The target is an XdhC Rossmann domain-containing protein from unclassified Elusimicrobiota.

Target sequence: MDKKTFVVIVTRGHMLDKECLAAAMKTSAPYIGMIGSRSKVPSAYKFLNKKGLHPEKDKRVYAPIGLNTGGKSPGAIAVSVLAEILAVHHGRDGKHMRL

Starting antibody Fv, numbered sequentially along each chain: VH: EVQLVESGGGLVQPGGSLRLSCAASGFTFSDFFMHWVRQAPGKGLEWVGAIDSSDGSTNYADSVKGRFTISADTSKNTAYLQMNSLRAEDTAVYYCARGDDYYYSDYLDYWGQGTLVTVSS VL: DIQMTQSPSSLSASVGDRVTITCRASQVIDSYLAWYQQKPGKAPKLLIYAADYLQSGVPSRFSGSGSGTDFTLTISSLQPEDFATYYCQQDYDDLMTFGQGTKVEIK

Structure prediction before any mutation:
């Protein structure tokens, strides 16, 4: 994967998600997002830390994926993910446009 | 059909040890967290801890850290709760429960029947 | 620790009544809250997750609402089989915490 590749990890398998995150961290991808709950993300990080990987220190890693928009429907989640990806792609902070 | 069956409860003296088992069936064991939740007689629910069945990563309530250990054997689809240095206040029905998630949220969607642990002289 | 406080501790109501149980968190927990039903001598059963999502197989008379710190479980028309104790549970941090429970008795 190169600097134009955005990695999104959205599997239901706990081990598969961890393996995908480890693999993506070895690439030059500018964005690595992983879906996860407030229990799955810390668990994945503990596993990778034991293998010498530090996703919590990698600025490219966004887990749980997406902006905190408060939406819980599948469509609202997709919007939060795409908004985060766009903000990272354009070097923006995702803050309000409001004056 | 998801089923969880606890076993290993019984009477034990203070300072003693006991190991509980939670046999799981009807789902891919390594795809879920397994939780232990206890309920003292006439009291509410208290979370004890959890294990990620895929890799053995654990987390514990402060009240049991250092005394209780959660483990799992994926070849047997079984989670375990090893309880050491037991105290009278550990007397409870111990439930195992499957942890599932929806996006950011975690919840306990299937529970076993519970097994009683009594810590008494 | 995030403390979860339920109100009331117990209530009595007639079949057909609208019943409301509240749960308050000691800090903002967004929508990271579940509701469970427990009948005497039985394991708890999940009713609602993510504050307002109804678990499969749960009757539609049950609903959840709220976000932030204040949450509500509503039974729109109480049935005899709804006699139980109800618990809320936060999952905002990785240390699950339950409310103390609300006992619902049918008159």

Everything said here about structures and binding comes from computational predictions, not from measurements.

Trial 1 paired heavy-chain S57D with light-chain D94R. Ser57 had only grazed the target's Ser43 and Lys46, and Asp94 its Arg38. Predicted affinity increased, and this design became the baseline. Asp57 formed a hydrogen bond to Ser43 and a salt bridge with Lys46, while Arg94 lay against the target's Ser39 and Pro42. Together these probably outweighed a lost heavy-chain Thr58 backbone bond to Lys46 and the like charge that Arg94 brought near that lysine.

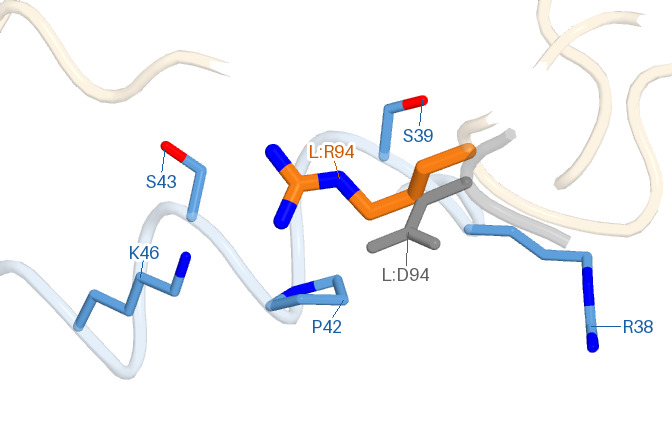
Light-chain D94R near target Arg38, Ser39, Pro42 and Lys46, with the old side chain gray, the new one orange and target residues blue. Dashes in these pictures mark polar contacts in a single prediction; the description keeps to bonds found in a majority of the models.

Trial 2 made heavy-chain F33Y and D55E. Phe33 had rested on the target's Ser39 and Lys40, while Asp55 had a salt bridge with its Lys18 and lay against its Phe47. Predicted affinity decreased sharply. The variant could not be placed reliably on the target, so no contacts explained why these conservative changes cost so much.

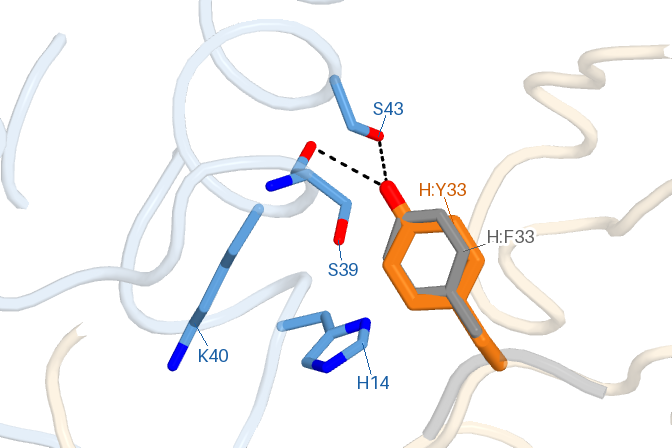
Heavy-chain F33Y with target His14, Ser39, Lys40 and Ser43.

Trial 3 introduced heavy-chain D52G and D57R. Asp52 had hydrogen-bonded to the target's His14 and Ser43 and paired with its Lys18; Asp57 had engaged Ser43 and Lys46. A large decrease in predicted affinity followed, again without a trustworthy binding arrangement. Removing both acids and adding a positive charge plausibly clashed with the needs of this lysine-bearing surface.

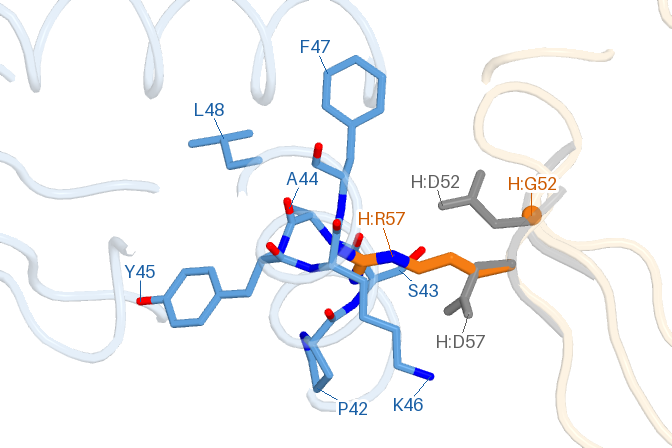
Heavy-chain D52G and D57R, laid onto the earlier design's pose, near target Ser43, Lys46 and Phe47.

Trial 4 combined heavy-chain D52L with light-chain Y32H and Y92F. Asp52 had held the target's His14, Lys18 and Ser43, and both tyrosines had leaned on its Arg38. Predicted affinity decreased. His32 and Phe92 preserved the Arg38 contacts, but Leu52 merely rested against His14. Heavy-chain Ser54 also lost its bond to Lys18, and heavy-chain Tyr104 its backbone bond to Arg38. The likeliest cost was that leucine, though similar to aspartate in shape, offers neither charge nor side-chain hydrogen bonds.

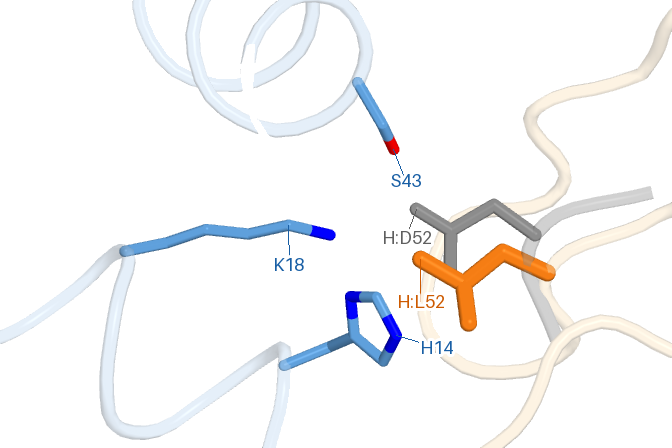
Heavy-chain D52L with target His14, Lys18 and Ser43.

Trial 5 joined heavy-chain S30N to F33Y and D55E. Ser30 had skimmed the target's His14, Phe33 had met its Ser39 and Lys40, and Asp55 its Lys18 and Phe47. The design showed a steep decrease in predicted affinity. Asn30 stayed peripheral, Glu55 kept the aspartate's contacts, and Tyr33 touched His14 and bonded to the Ser39 backbone. Heavy-chain Asp57 lost its bond to Ser43, but that hardly explained so large a drop. The shared pair of mutations may have been slightly too long for the site.

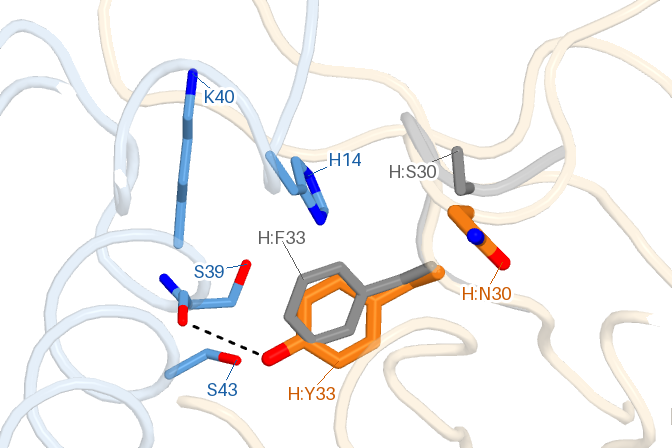
Heavy-chain F33Y and S30N with target His14, Ser39, Lys40 and Ser43.

Trial 6 tested heavy-chain D106T with light-chain D91Y. Asp106 had hydrogen-bonded to the target's Ser37 and Ser39, whereas Asp91 had scarcely reached its Arg38. Predicted affinity decreased greatly. The antibody sat differently, with Thr106 bonded only to Ser39 and Tyr91 to the target's Lys40 and Ser43. A weaker hold on the serines, the added bulk, or both may have displaced it.

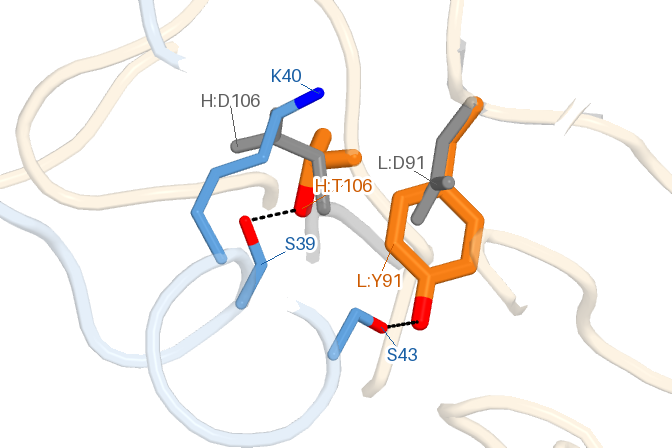
Heavy-chain D106T and light-chain D91Y near target Ser39, Lys40 and Ser43, with the old binder laid onto the new pose.

In trial 7 the mutations were heavy-chain F33D and Y103L. Phe33 had covered the target's Ser39 and Lys40, and Tyr103 its Ile35 and Ile77. The result was a decrease in predicted affinity. Asp33 only brushed the target's His14, and Leu103 moved to its Lys72. Heavy-chain Tyr104 picked up Ile77, but neighboring Tyr102 let go of Lys72 and Ile77. The smaller side chains probably could not replace the broad surfaces of the rings.

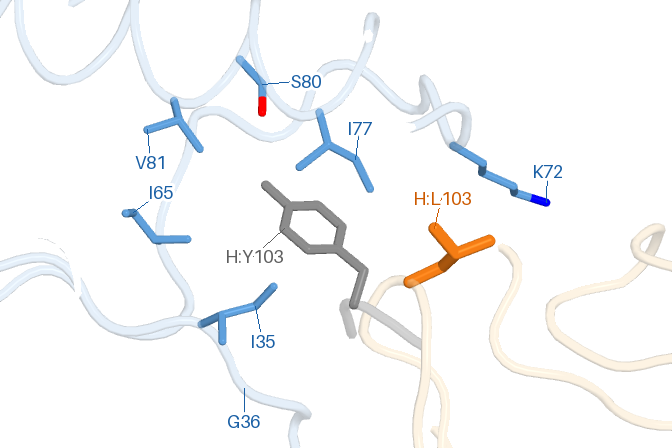
Heavy-chain Y103L with target Ile35, Lys72 and Ile77.

Trial 8 brought together heavy-chain G99L and D100N and light-chain M96F. None of the old residues had a steady target contact in the baseline. Predicted affinity increased, so all three mutations were carried forward. Leu99 and Phe96 just reached the target's Ser39, Asn100 made no lasting contact, and heavy-chain Phe33 and Tyr102 lost some packing. The contacts did not explain the gain; the larger hydrophobic residues may have supported the loops from within.

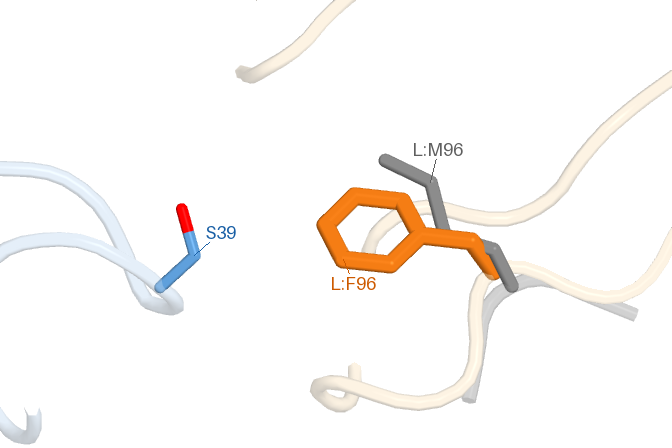
Light-chain M96F beside target Ser39.

Trial 9 made heavy-chain L99F and light-chain D52R. Leu99 had lightly touched the target's Ser39, and light-chain Asp52 had formed a salt bridge with its Lys72. There was a large decrease in predicted affinity. Phe99 settled against Ser39, but Arg52 found no steady partner, and light-chain Ala50 and Tyr53 lost their hydrogen bonds to the target's Lys72 and Ser73. Reversing the charge beside the lysine probably loosened that whole light-chain loop.

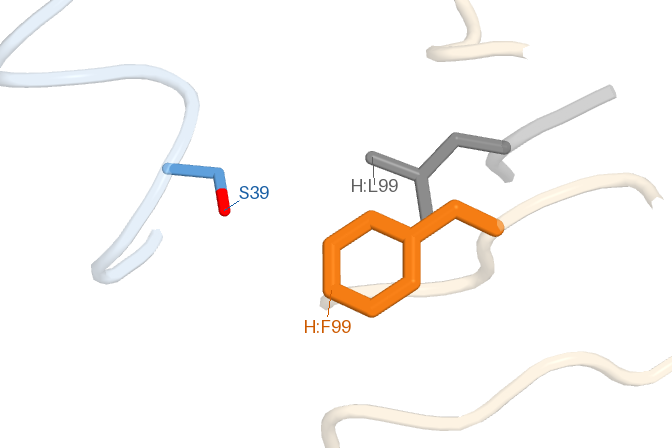
Heavy-chain L99F beside target Ser39.

Trial 10 changed two heavy-chain residues without steady target contacts, through S105Y and Y107F. Predicted affinity increased, making this the new baseline. Tyr105 lay against the target's Lys72, while Phe107 remained out of contact. Light-chain Ser31 also gained packing with Lys72, and heavy-chain Tyr104 with the target's Ile35, although heavy-chain Asp101 lost some with Lys40. An aromatic ring suits the long aliphatic stem of lysine, so Tyr105 was the likelier contributor.

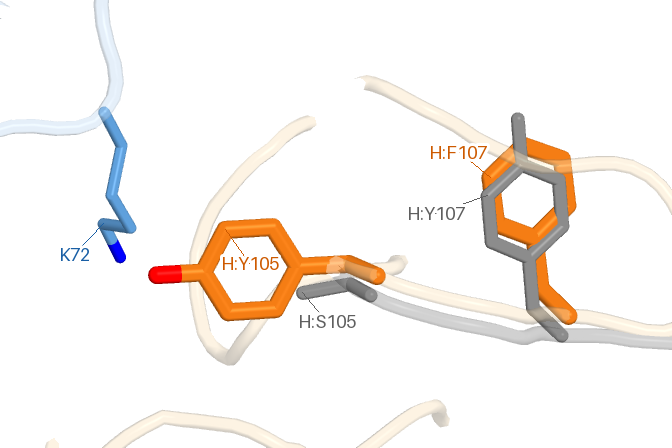
Heavy-chain S105Y and Y107F with target Lys72.

Trial 11 combined heavy-chain D55T and L99I with light-chain Y53L. Asp55 had engaged the target's Lys18 and Phe47, Leu99 had grazed its Ser39, and Tyr53 had rested on its Lys72 while bonding to the backbone of Lys72 and Ser73. Predicted affinity was essentially unchanged, and the baseline stayed. Thr55 and Leu53 kept the packing without the polar interactions, and Ile99 skimmed the target's Lys40. New bonds may have compensated, including those from heavy-chain Asp106 to Lys40 and from light-chain Asp30 and Ser31 to the target's Asn68 and Lys72, respectively.

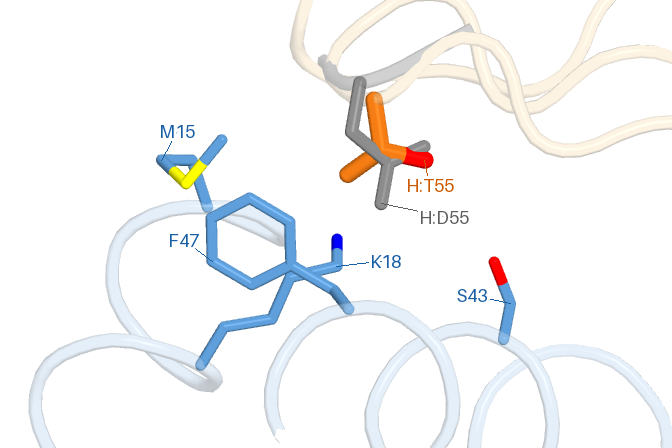
Heavy-chain D55T with target Met15, Lys18 and Phe47.

Trial 12 introduced heavy-chain D57N and light-chain D30T and S31A. Asp57 had bonded to the target's Ser43 and Lys46, Asp30 had brushed its Asn68, and Ser31 had lain against its Lys72. Predicted affinity held about level, leaving the baseline in place. Asn57 kept the Ser43 hydrogen bond and touched Lys46 without a salt bridge, while Thr30 and Ala31 made little or no contact. This suggested that the charge at heavy-chain position 57 was dispensable in this setting.

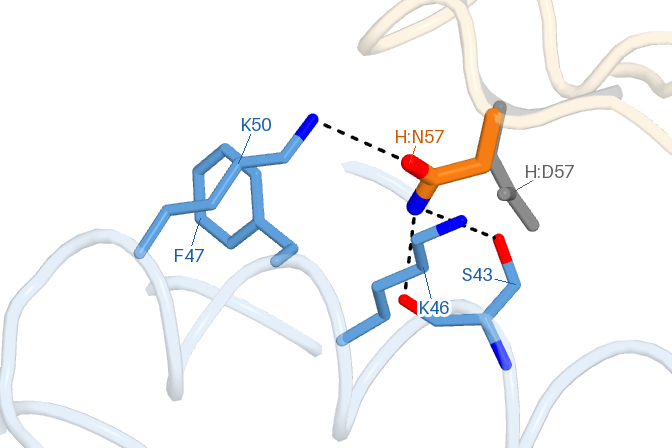
Heavy-chain D57N with target Ser43, Lys46 and Phe47.

Trial 13 paired heavy-chain Y104A with light-chain D91S. Tyr104 had nestled against the target's Ile35, Pro64 and Ile77 and bonded to its Ile65 backbone; Asp91 had been at the fringe of its Arg38. Predicted affinity decreased. Ser91 remained marginal, and Ala104 only skirted the target's Gly36 to Arg38. Neighboring residues rearranged, with heavy-chain Tyr103 losing Ile35. A methyl group was presumably too small to cover the hydrophobic patch.

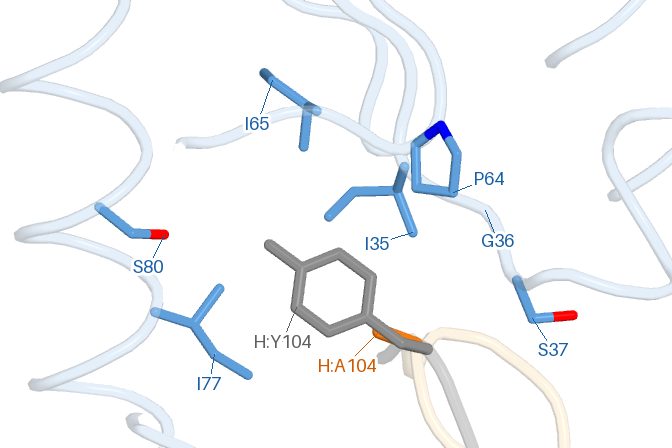
Heavy-chain Y104A with target Ile35, Pro64, Ile65 and Ile77.

Trial 14 made heavy-chain Y103L and D106T and light-chain Y53Q. Tyr103 had covered the target's Ile35, Pro74 and Ile77, Asp106 had bonded to its Ser37 and Ser39, and Tyr53 to the backbone of its Lys72 and Ser73. This design decreased predicted affinity. Leu103 retained only Ile77, Thr106 hardly reached Ser37, and Gln53 touched Lys72 without the hydrogen bonds. Since losing Tyr53 had been tolerated in trial 11, the heavy-chain mutations were the stronger suspects.

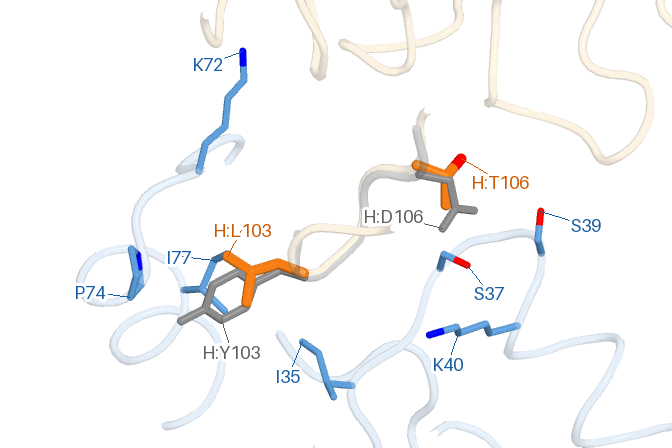
Heavy-chain Y103L and D106T with target Ile35, Ser37, Ser39, Pro74 and Ile77.

Trial 15 tested heavy-chain Y102R and Y103T with light-chain Y92V. Tyr102 had bonded to the target's Lys72 backbone, Tyr103 had covered its Ile35, Pro74 and Ile77, and Tyr92 had leaned on its Arg38. A decrease in predicted affinity resulted. Arg102 reached the target's Thr11, Gly13 and Ile35 and formed a salt bridge with its Asp17. However, Thr103 left the hydrophobic patch and Val92 kept only a backbone bond to Arg38. The new contacts apparently did not repay the lost aromatic packing.

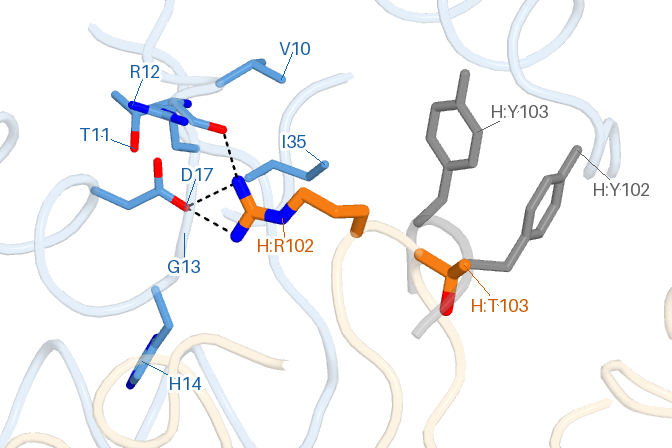
Heavy-chain Y102R and Y103T near target Thr11, Gly13, Asp17 and Ile35, with the old binder laid onto the new pose.

Trial 16 comprised light-chain Y53F, D91Y and F96Y. Tyr53 had held the target's Lys72 and Ser73, Asp91 had grazed its Arg38, and Phe96 had rested on its Ser39. Predicted affinity decreased markedly. Phe53 kept its packing but lost the hydrogen bonds, Tyr91 remained marginal, and Tyr96 bonded to Ser39. Light-chain Ala50 lost its bond to Lys72, and heavy-chain Asp101 its salt bridge with the target's Lys40. D91Y had also accompanied the large drop in trial 6, hinting at crowding there, though it was never tested alone.

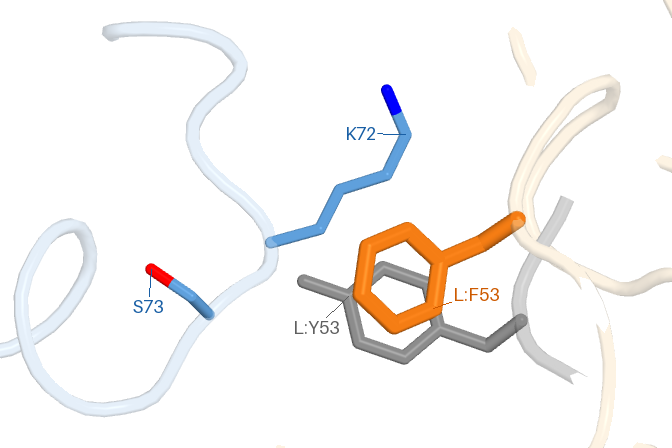
Light-chain Y53F with target Lys72 and Ser73.

Trial 17 made heavy-chain Y104F and Y105S. Tyr104 had contacted the target's Ile35, Pro64 and Ile77 and bonded to its Ile65 backbone, while Tyr105 had lain along its Lys72. The decrease in predicted affinity was large. Phe104 kept only Pro64, Ser105 just reached the target's Ser37, and light-chain Ser31 lost its packing with Lys72. The hydroxyl of Tyr104 may have anchored its ring, but the simultaneous loss of Tyr105 prevented separating the two effects.

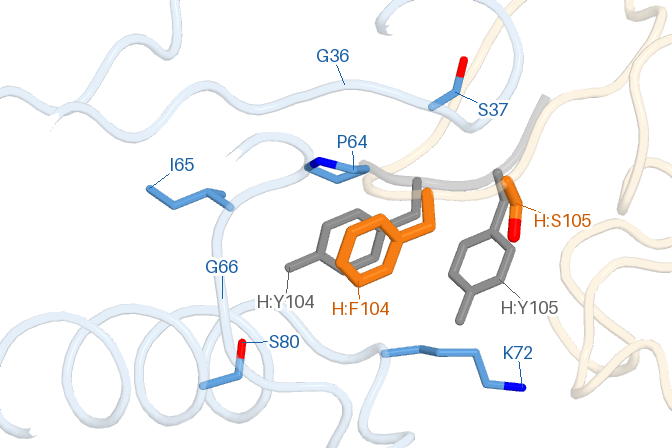
Heavy-chain Y104F and Y105S with target Pro64, Ile65 and Lys72.

The best design was the one from trial 10, with a confidently modelled interface and a large increase in predicted affinity over the start. It carried heavy-chain S57D, G99L, D100N, S105Y and Y107F, and light-chain D94R and M96F.

Final sequence: VH: EVQLVESGGGLVQPGGSLRLSCAASGFTFSDFFMHWVRQAPGKGLEWVGAIDSSDGDTNYADSVKGRFTISADTSKNTAYLQMNSLRAEDTAVYYCARLNDYYYYDFLDYWGQGTLVTVSS VL: DIQMTQSPSSLSASVGDRVTITCRASQVIDSYLAWYQQKPGKAPKLLIYAADYLQSGVPSRFSGSGSGTDFTLTISSLQPEDFATYYCQQDYDRLFTFGQGTKVEIK

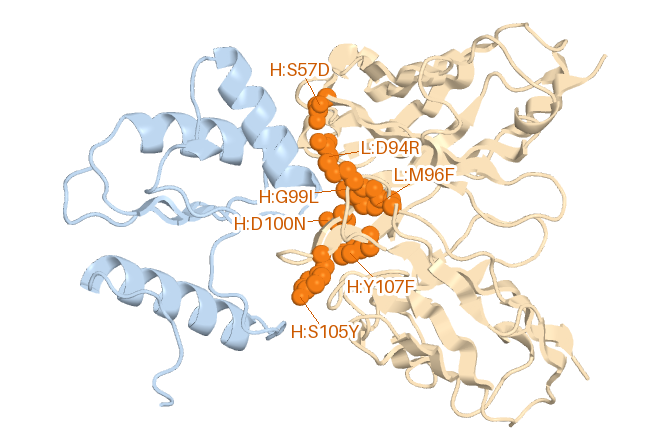
The final complex, with the target pale blue, the binder pale orange and side chains that differ from the start as orange spheres.

Against this target, the predictions favored tyrosines at heavy-chain positions 103 and 104, covering the target's hydrophobic Ile35, Pro64, Pro74 and Ile77, with Tyr104 bonded to the Ile65 backbone. Around the target's Lys72, they favored an aromatic ring at heavy-chain position 105 and an acid at light-chain position 52. Heavy-chain Asp52 suited the target's His14, Lys18 and Ser43, and heavy-chain Asp106 its Ser37 and Ser39. Heavy-chain Phe33 and light-chain Tyr32 and Tyr92 supplied further aromatic packing, the tyrosines against the target's Arg38. Heavy-chain positions 55 and 57 tolerated neutral polar residues, and light-chain position 53 tolerated leucine, each alongside other mutations.

The predictions disfavored designs that put arginine in place of acids facing the target's lysines, removed heavy-chain Asp52 or Asp106, shrank the central tyrosines, combined heavy-chain F33Y with D55E, or placed tyrosine at light-chain position 91. Because every trial changed several residues, these preferences for individual positions remained inferences.